The target is a DUF1330 domain-containing protein from Alphaproteobacteria.

Target sequence: MAAYVIIMREESIQDQEALAEYMRRAMESPFNPKMKILAFYGASETTEGKAPDGVVIMEFPTMEDAKEWYDSPHYREARKFRHKAAPNRDIFVEGFVMPTA

Starting antibody Fv, with heavy and light chains each numbered sequentially: VH: EVQLVESGGGLVKPGGSLRLSCAASGFTYNTLGMHWVRQAPGKGLEWVSSIILKIGATYYADSVKGRFTISRDNSGNSLFLQMNSLRVEDTAVYYCARTSFAKVGDKTYIPLDNWGQGTLVTVSS VL: QSVLTQTPSASGTPGQRVTISCSGSRSNIGKNLVYWFQQFPGAAPQLLIYRNNKRPSGVPARFSGSKSDTSASLAISGLRSEDEAHYYCAADKNVGQEYVFGGGTKVTVL

The predicted pose of the binder on its target:
């Protein structure tokens, strides 16, 4: 089953230099052929509830693949800067195949 | 040394289309993104569009969203701006620019650190 | 219609200190990195200050930047005739994605 990683930046950036360091490390990270980036801080509209400051959505072939990436040495170090930059919620969600009619 | 050369500007009627190109030479591993920035005659700078090269994510100013499309060729040496439904207010010199990385520290992230010399787009009846 | 407001002009004599202001809001200055660009007549802009107060290689130390919650400043100490140019502030809403520029300040050396 596919797995989705949702990263929600909950508040405005508090540390701009930490955000810049995160972006540098993320762009220098090893290529991961299992990662499919579906959204990367694109324009968004919140219709109900508290608006996040930004959202990333990634798809992986399995939950194990998503966790392996998230806890990889490179990303473990990189995500420290993302969390320093602003409050974030990092969410793993298991997918399913929608039954057809 | 990175050099950026824009082309494709010219005179076009309102409602028309143009395709701008930016040829990059000396392109390096440390480039994060490429950008289009425009300047109307006698006016200030206005950001138009960006692309993050590694992942292909694109971003647009509200004034051009839905009309302009930023893209690059498969080689990554050329950047394009497809401009559709052109308006008189799109008249400007269009610059291609890049953003680079640096090491952690003083030069970790250097935005818009290299610019082309621009190409003029005139939208007039 | 710039979201960032700059004084339209500033002037000084050689050797003086000139300060250029860039006013905005907490949402576009306070939460973002600020950049400054120098543009000579007929030329493309050039990066002068990045990440609020950093100078790229080759930019003289007489140029310095600073920022508060709602404003940013560029100071030129020891003003020289070659500093006569337009100066633009900019803010980066998400690193490498979206920029907003000020309206520009023309610096004249008397």
């Amino acid at each position: 089953m596919a797995a989705y990683v949702i990263i929600m930046r909950e508040e405005s950036i508090q540390d701009q230099e930490a955000l810049a360091e995160y972006m540098r490390r993320a762009m220098e990270s090893p290529f991961n052929p299992k990662m499919k980036i579906l959204a990367f801080y694109g324009a968004s509209e919140t219709t109900e509830g508290k608006a996040p400051d930004g959202v990333v959505i990634m798809e992986f072939p399995t939950m194990e693949d998503a966790k392996e990436w998230y806890d990889s040495p490179h990303y473990r170090e990189a995500r420290k800067f993302r969390h320093k930059a602003a409050p974030n919620r990092d969410i793993f969600v298991e997918g399913f195949v929608m039954p057809t009619a | 040394e990175v050099q950026l050369v824009e082309s494709g500007g010219g005179l076009v009627k309102p409602g028309g289309s143009l395709r701008l190109s930016c040829a990059a030479s000396g392109f390096t591993y440390n480039t994060l993104g490429m950008h289009w920035v425009r300047q109307a005659p006698g006016k200030g700078l206005e950001w138009v569009s960006s692309i993050i090269l590694k992942i292909g994510a694109t971003y647009y100013a509200d004034s051009v969203k839905g009309r302009f499309t930023i893209s690059r060729d498969n080689s990554g040496n050329s950047l394009f701006l497809q401009m559709n439904s052109l308006r008189v207010e799109d008249t400007a010199v269009y610059y291609c620019a890049r953003t680079s990385f640096a090491k952690v520290g003083d030069k970790t992230y250097i935005p818009l650190d290299n610019w082309g010399q621009g190409t003029l787009v005139t939208v007039s009846s | 219609q710039s979201v960032l407001t700059q004084t339209p002009s500033a002037s000084g004599t050689p050797g003086q200190r000139v300060t250029i202001s860039c006013s905005g809001s907490r949402s576009n200055i306070g939460k973002n990195l600020v950049y400054w660009f120098q543009q000579f007549p007929g030329a493309a802009p050039q990066l002068l200050i990045y990440r609020n107060n950093k100078r790229p290689s080759g930019v003289p130390a007489r140029f310095s930047g600073s920022k508060s919650d709602t404003s940013a400043s560029l100071a030129i100490s020891g003003l020289r005739s070659e500093d006569e140019a337009h100066y633009y502030c900019a803010a980066d809403k998400n690193v490498g994605q979206e920029y907003v520029f000020g309206g520009g300040t023309k610096v004249t050396v008397l």

All structures and mutation effects described here are computed predictions rather than measurements.

## Variant 1: heavy 101, light 33 and 51

Tryptophans replace heavy Phe101 and light Leu33, and tyrosine replaces light Arg51. On the target's helical surface, Phe101 rests against Met23, Arg24 and Met27, Leu33 meets Gln16, and Arg51 grazes Glu17. The predicted effect on binding is neutral, so the starting sequence remains the working design.

Heavy Trp101 loses target Met23, light Trp33 adds Glu17, and light Tyr51 only brushes Ala20. The larger rings seem merely to trade contacts.

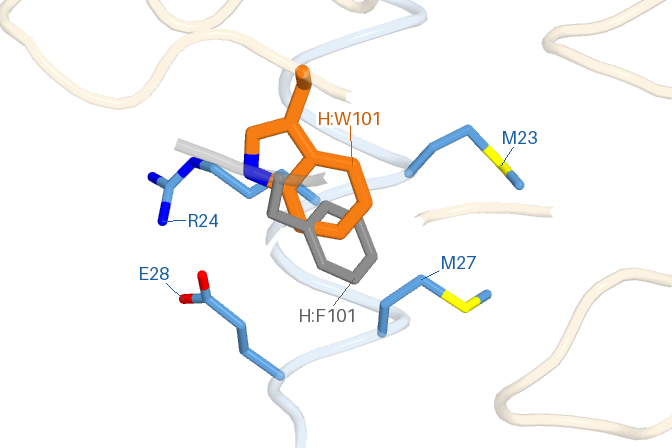
Tryptophan (orange) in place of heavy Phe101 (gray), with target Met23, Arg24, Met27 and Glu28 (blue). These views use one predicted model apiece and draw its polar contacts as dashes; some don't hold up in repeat predictions, and the text doesn't count them.

## Variant 2: light 52, 53 and 96

Aspartates replace light Asn52 and Asn53, and phenylalanine replaces light Gly96 in CDR-L3. None of the original residues has a lasting target contact. Evaluated for predicted binding, the set is favorable and becomes the working design.

Light Phe96 lies against target Met23 and Met27, although heavy Phe101 gives up Met27. The aspartates make no steady contact. Flexible, nonpolar methionines suit an aromatic ring, making Phe96 the likeliest contributor, though it is not tested alone.

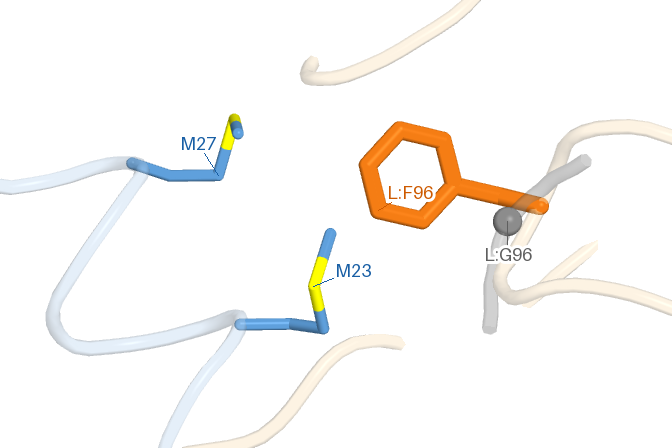
Phenylalanine in place of light Gly96, with target Met23 and Met27.

## Variant 3: heavy 57, 59 and 109

Glycines replace heavy Ala57 and Tyr59 in CDR-H2, and leucine replaces heavy Tyr109 in CDR-H3. Ala57 grazes target Phe40, Tyr59 hydrogen-bonds to the Phe40 backbone, and Tyr109 covers target Ala20. Against the working design, predicted binding is far worse, and the mutations are dropped.

No reliable arrangement of the complex emerges. Losing the hydrogen bond, loosening CDR-H2 with glycines and removing the ring at 109 could each contribute.

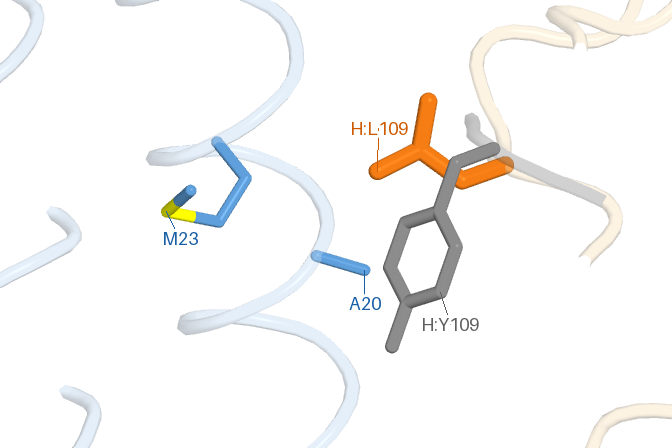
Leucine in place of heavy Tyr109, overlaid on the earlier design's pose, with target Ala20 and Met23.

## Variant 4: heavy 107

This variant has aspartate in place of heavy Lys107, a CDR-H3 residue in glancing contact with target Glu21 and Arg24. Upon mutation, the complex is predicted to form less readily, so lysine stays.

Heavy Asp107 holds no steady contact, though neighboring Thr108 reaches target Ala20. A short, negative side chain probably fits poorly beside a helix bearing Glu17 and Glu21.

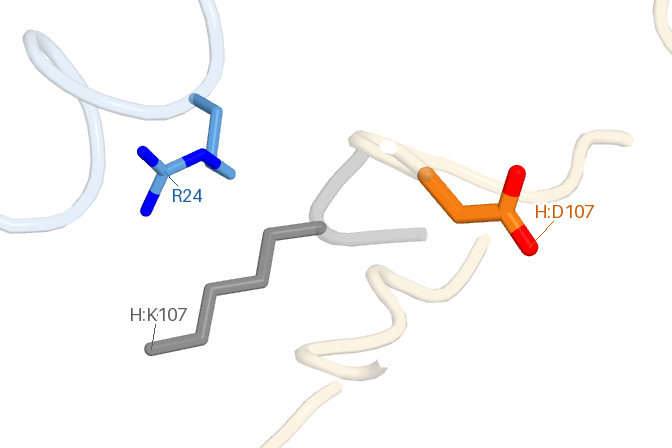
Aspartate in place of heavy Lys107, with target Arg24.

## Variant 5: light 33

Asparagine takes the place of light Leu33, which rests on target Gln16 from CDR-L1. Predicted binding strength seems level with the working design, which is unchanged.

Light Asn33 hydrogen-bonds to Gln16, a natural pairing of amides. However, light Arg51 exchanges its salt bridge with target Glu17 for packing against Gln16, and contacts with target Ser12 and Met27 lapse. Gains and losses may cancel.

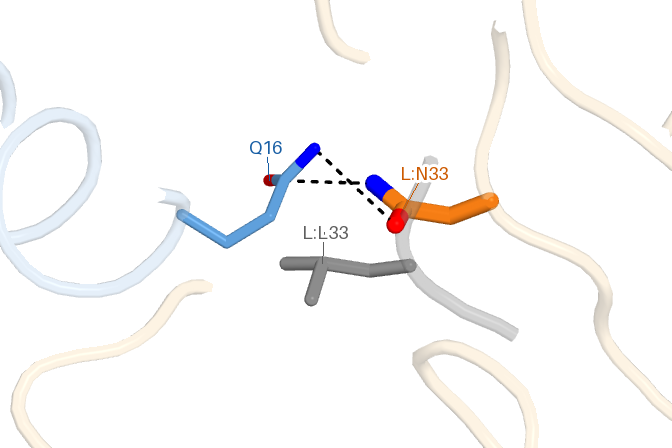
Asparagine in place of light Leu33, with target Gln16.

## Variant 6: heavy 32 and 59, light 31

Phenylalanine replaces heavy Leu32, aspartate replaces heavy Tyr59, and arginine replaces light Lys31. Leu32 touches target Met27, Tyr59 bonds to the Phe40 backbone, and Lys31 meets Ser12 while making a backbone hydrogen bond with Gln16. The predicted effect is unfavorable, and none is kept.

Heavy Phe32 adds target Met23 and light Arg31 hydrogen-bonds to Ser12, but heavy Asp59 loses hold of the target. Aspartate lacks tyrosine's reach and its hydroxyl donor, a plausible but unisolated cause.

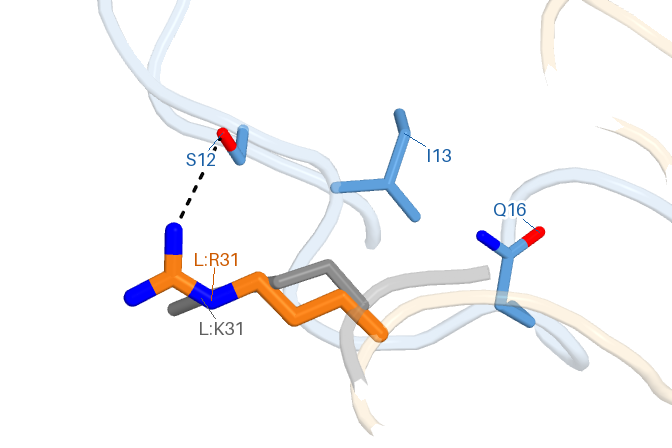
Arginine in place of light Lys31, with target Ser12, Ile13 and Gln16.

## Variant 7: heavy 32, 55 and 109

Phenylalanine again replaces heavy Leu32, now with tyrosine in place of heavy Ile55 and aspartate in place of heavy Tyr109. The original residues contact target Met27, the strand residues Ile37 and Phe40, and Ala20, respectively. The computed verdict on binding is unfavorable, and the working design stands.

Heavy Phe32 again adds target Met23 and heavy Tyr55 keeps both strand contacts, but heavy Asp109 scarcely reaches Ala20. Exchanging a ring for a charge over this nonpolar spot may be costly, though either enlarged residue could also be responsible.

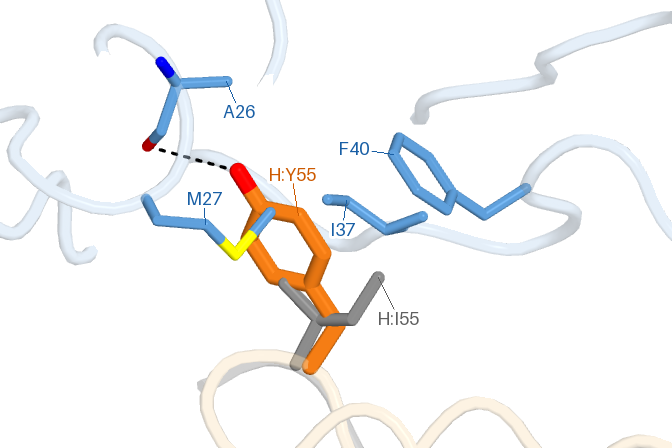
Tyrosine in place of heavy Ile55, with target Ala26, Met27, Ile37 and Phe40.

## Variant 8: heavy 59, light 96

Leucine replaces heavy Tyr59, the partner of the target's Phe40 backbone, and tryptophan replaces light Phe96, which lies on Met23 and Met27. Relative to the working design, modelled binding is much worse, and both are discarded.

The complex has no dependable predicted structure. Leucine cannot supply the side-chain hydrogen bond, and tryptophan may crowd the methionines. Each replacement of heavy Tyr59 has accompanied a decline, though always alongside other mutations.

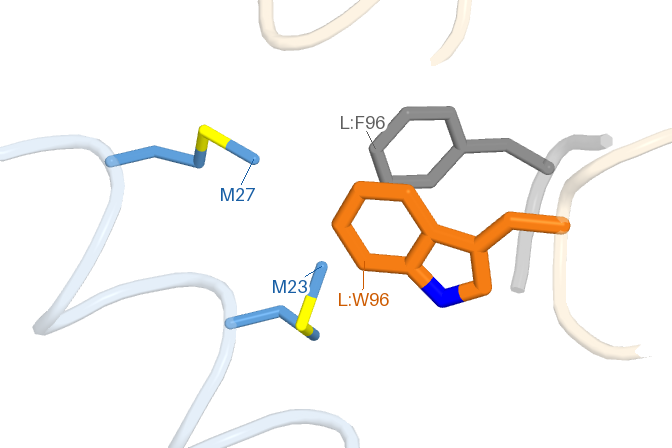
Tryptophan in place of light Phe96, with target Met23 and Met27.

## Variant 9: light 33, 92 and 93

Asparagine again replaces light Leu33, beside target Gln16, while glutamates replace light Asp92 and Lys93, CDR-L3 residues without steady target contacts. With these mutations, the complex is expected to form more readily, and all three enter the working design.

Light Asn33 both bonds to and packs against Gln16. Heavy Phe101 gains contacts with target Met23 and Met27, while polar links to target Glu17 and Arg9 disappear. Asparagine alone is neutral, so the glutamates probably contribute, perhaps through charge or loop shape. Neither engages the target, so the contacts leave the mechanism open.

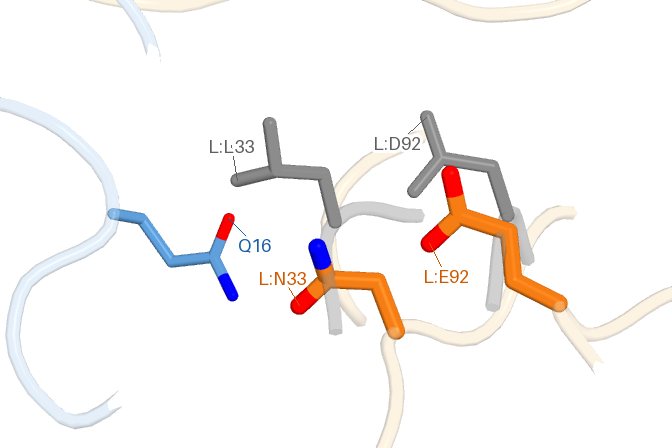
Asparagine and glutamate in place of light Leu33 and Asp92, with target Gln16.

## Variant 10: heavy 112

This variant has phenylalanine in place of heavy Leu112, a CDR-H3 residue with no persistent target contact. Computed binding strength appears to match the working design, and leucine remains.

Heavy Phe112 also stays clear of the target, which probably explains the indifference. A new hydrogen bond from light Asn94 to the target's Tyr41 backbone brings no evident benefit.

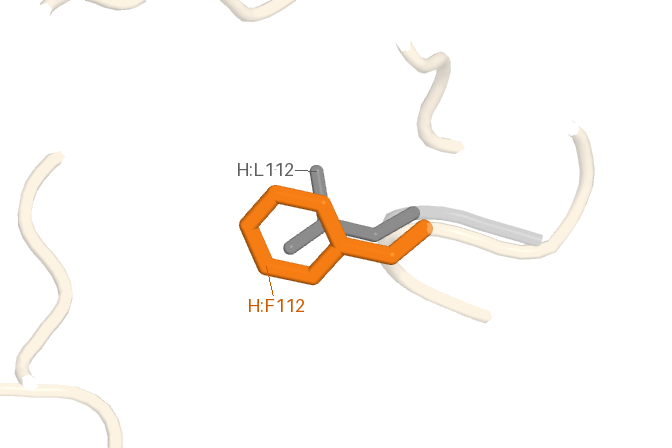
Phenylalanine in place of heavy Leu112, with no target residue near enough to show.

## Variant 11: light 97

Threonine replaces light Gln97, which hydrogen-bonds to the backbone of target Phe40 and Tyr41 and leans on Tyr41. The predicted effect on binding is favorable, and threonine joins the working design.

Light Thr97 only grazes Tyr41, while heavy Tyr109 shifts from target Ala20 to Met23. The lost bonds do not explain the gain. A shorter side chain may let the surrounding loops settle better.

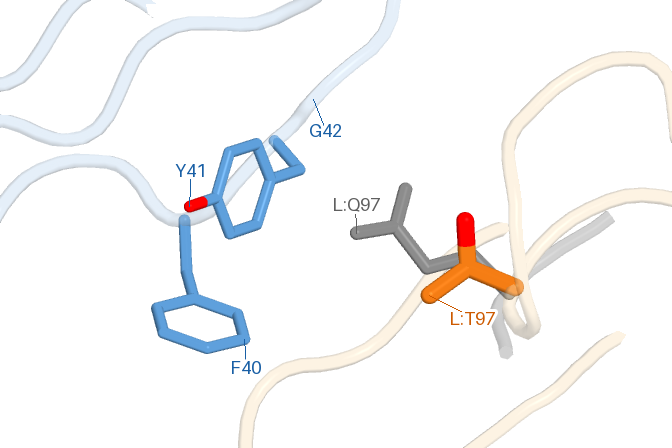
Threonine in place of light Gln97, with target Phe40, Tyr41 and Gly42.

## Variant 12: heavy 101, light 31

Leucine replaces heavy Phe101, now against target Ala20, Met23 and Arg24. Glutamate replaces light Lys31, which touches target Ser12 and forms a salt bridge with target Asp53. Assessed for predicted binding, the pair is unfavorable and is set aside.

Light Glu31 keeps Ser12 but brings a negative charge close to the target's Asp53, and heavy Leu101 loses Met23. Both repulsion and reduced packing are plausible causes.

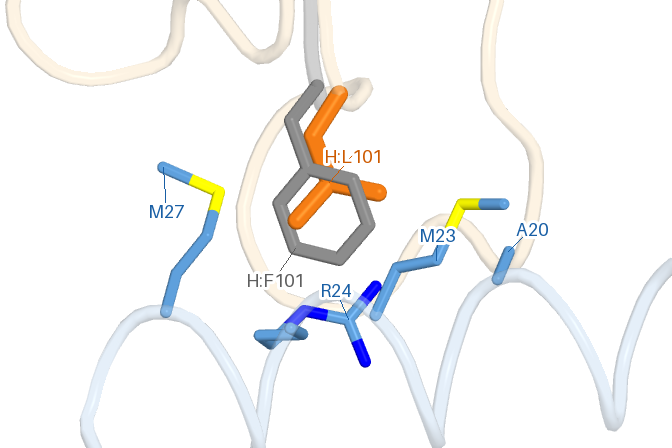
Leucine in place of heavy Phe101, with target Ala20, Met23, Arg24 and Met27.

## Variant 13: heavy 107 and 112

Leucine replaces heavy Lys107, now resting on target Glu17, and phenylalanine again replaces heavy Leu112, away from the interface. Compared with the working design, predicted binding is better, and both are carried forward.

Heavy Leu107 fits against target Ala20, Glu21 and Arg24, and light Val95 gains Ile13, although heavy Asp106 approaches the like-charged Glu17. Phe112 still makes no steady contact and was neutral alone, which points to Leu107. The carbon stems of glutamate and arginine probably offer leucine a nonpolar seat that aspartate cannot use.

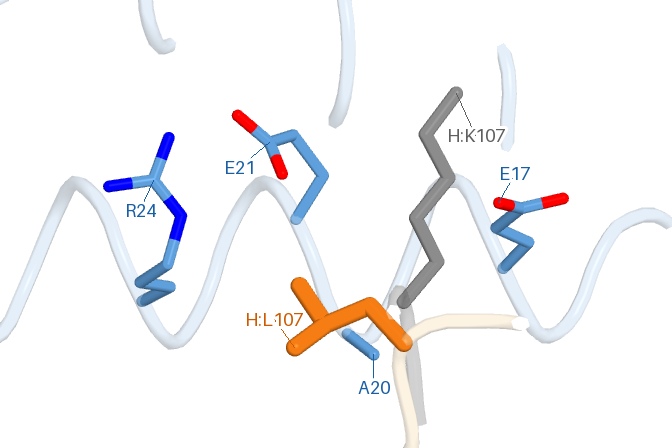
Leucine in place of heavy Lys107, with target Glu17, Ala20, Glu21 and Arg24.

## Variant 14: heavy 100 and 110

Alanine replaces heavy Ser100 and valine replaces heavy Ile110, both CDR-H3 positions lacking steady target contacts. After these mutations, the complex is predicted to form about as readily, and the working design is retained.

Neither new residue engages the target, and such modest trimming probably leaves the loop's shape intact.

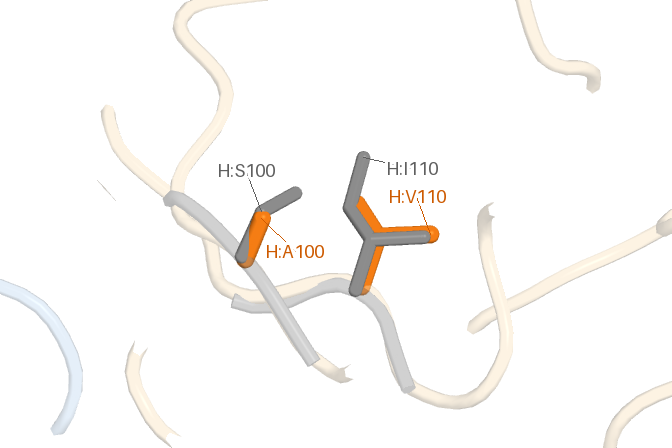
Alanine and valine in place of heavy Ser100 and Ile110, with no target residue near enough to show.

## Variant 15: heavy 29, light 96

Valine replaces heavy Tyr29, which brushes target Met27, and tyrosine replaces light Phe96, which sits on Met23. Predicted binding strength seems lower than for the working design, so neither is adopted.

Heavy Val29 loses the contact, while light Tyr96 keeps Met23 and adds target Phe40. Its hydroxyl may be poorly accommodated in these nonpolar surroundings, but the loss of Tyr29 could equally matter.

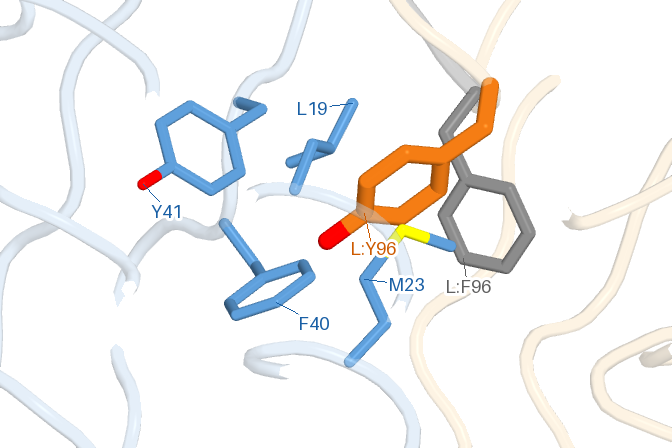
Tyrosine in place of light Phe96, with target Leu19, Met23, Phe40 and Tyr41.

## The resulting design

Variant 13 is the best overall, predicted to bind far better than the starting antibody and with a confidently modelled interface. It carries heavy Leu107 and Phe112 and light Asn33, Asp52, Asp53, Glu92, Glu93, Phe96 and Thr97.

Final sequence: VH: EVQLVESGGGLVKPGGSLRLSCAASGFTYNTLGMHWVRQAPGKGLEWVSSIILKIGATYYADSVKGRFTISRDNSGNSLFLQMNSLRVEDTAVYYCARTSFAKVGDLTYIPFDNWGQGTLVTVSS VL: QSVLTQTPSASGTPGQRVTISCSGSRSNIGKNNVYWFQQFPGAAPQLLIYRDDKRPSGVPARFSGSKSDTSASLAISGLRSEDEAHYYCAAEENVFTEYVFGGGTKVTVL

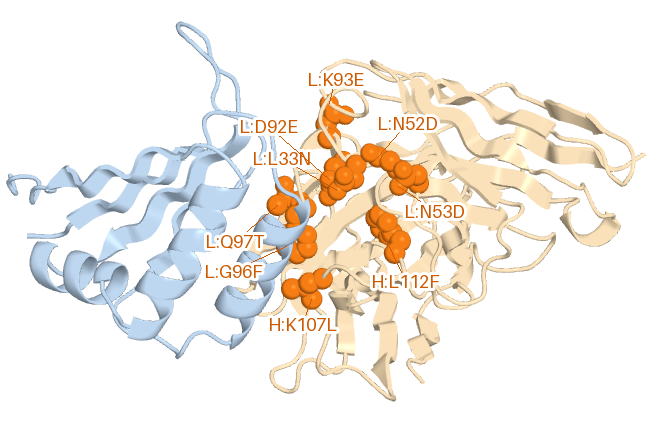
The final complex, with the target pale blue, the binder pale orange and mutated side chains as orange spheres.

## What the target asks of a binder

The predictions favor nonpolar cover for the target's helical face. Heavy Leu32, Phe101 and Tyr109 and light Phe96 gather around Met23 and Met27, while heavy Leu107 spans Ala20, Glu21 and Arg24. On the target's strand, heavy Ile52 meets Phe40, and heavy Ile55 meets both Ile37 and Phe40.

Polar groups are favored where they have specific partners. Heavy Tyr59 bonds to the target's Phe40 backbone, heavy Lys54 to the backbone of Met27 and Ser29, and light Thr97, in the final model, to that of Tyr41. Light Lys31 pairs with target Asp53, while light 33 accepts either leucine or asparagine beside Gln16.

The predictions disfavor aspartate at heavy 107. Less certainly, because these mutations come in combinations, they argue against replacing heavy Tyr59 or Tyr109, placing an acid at light 31, and enlarging heavy Leu32 or light Phe96.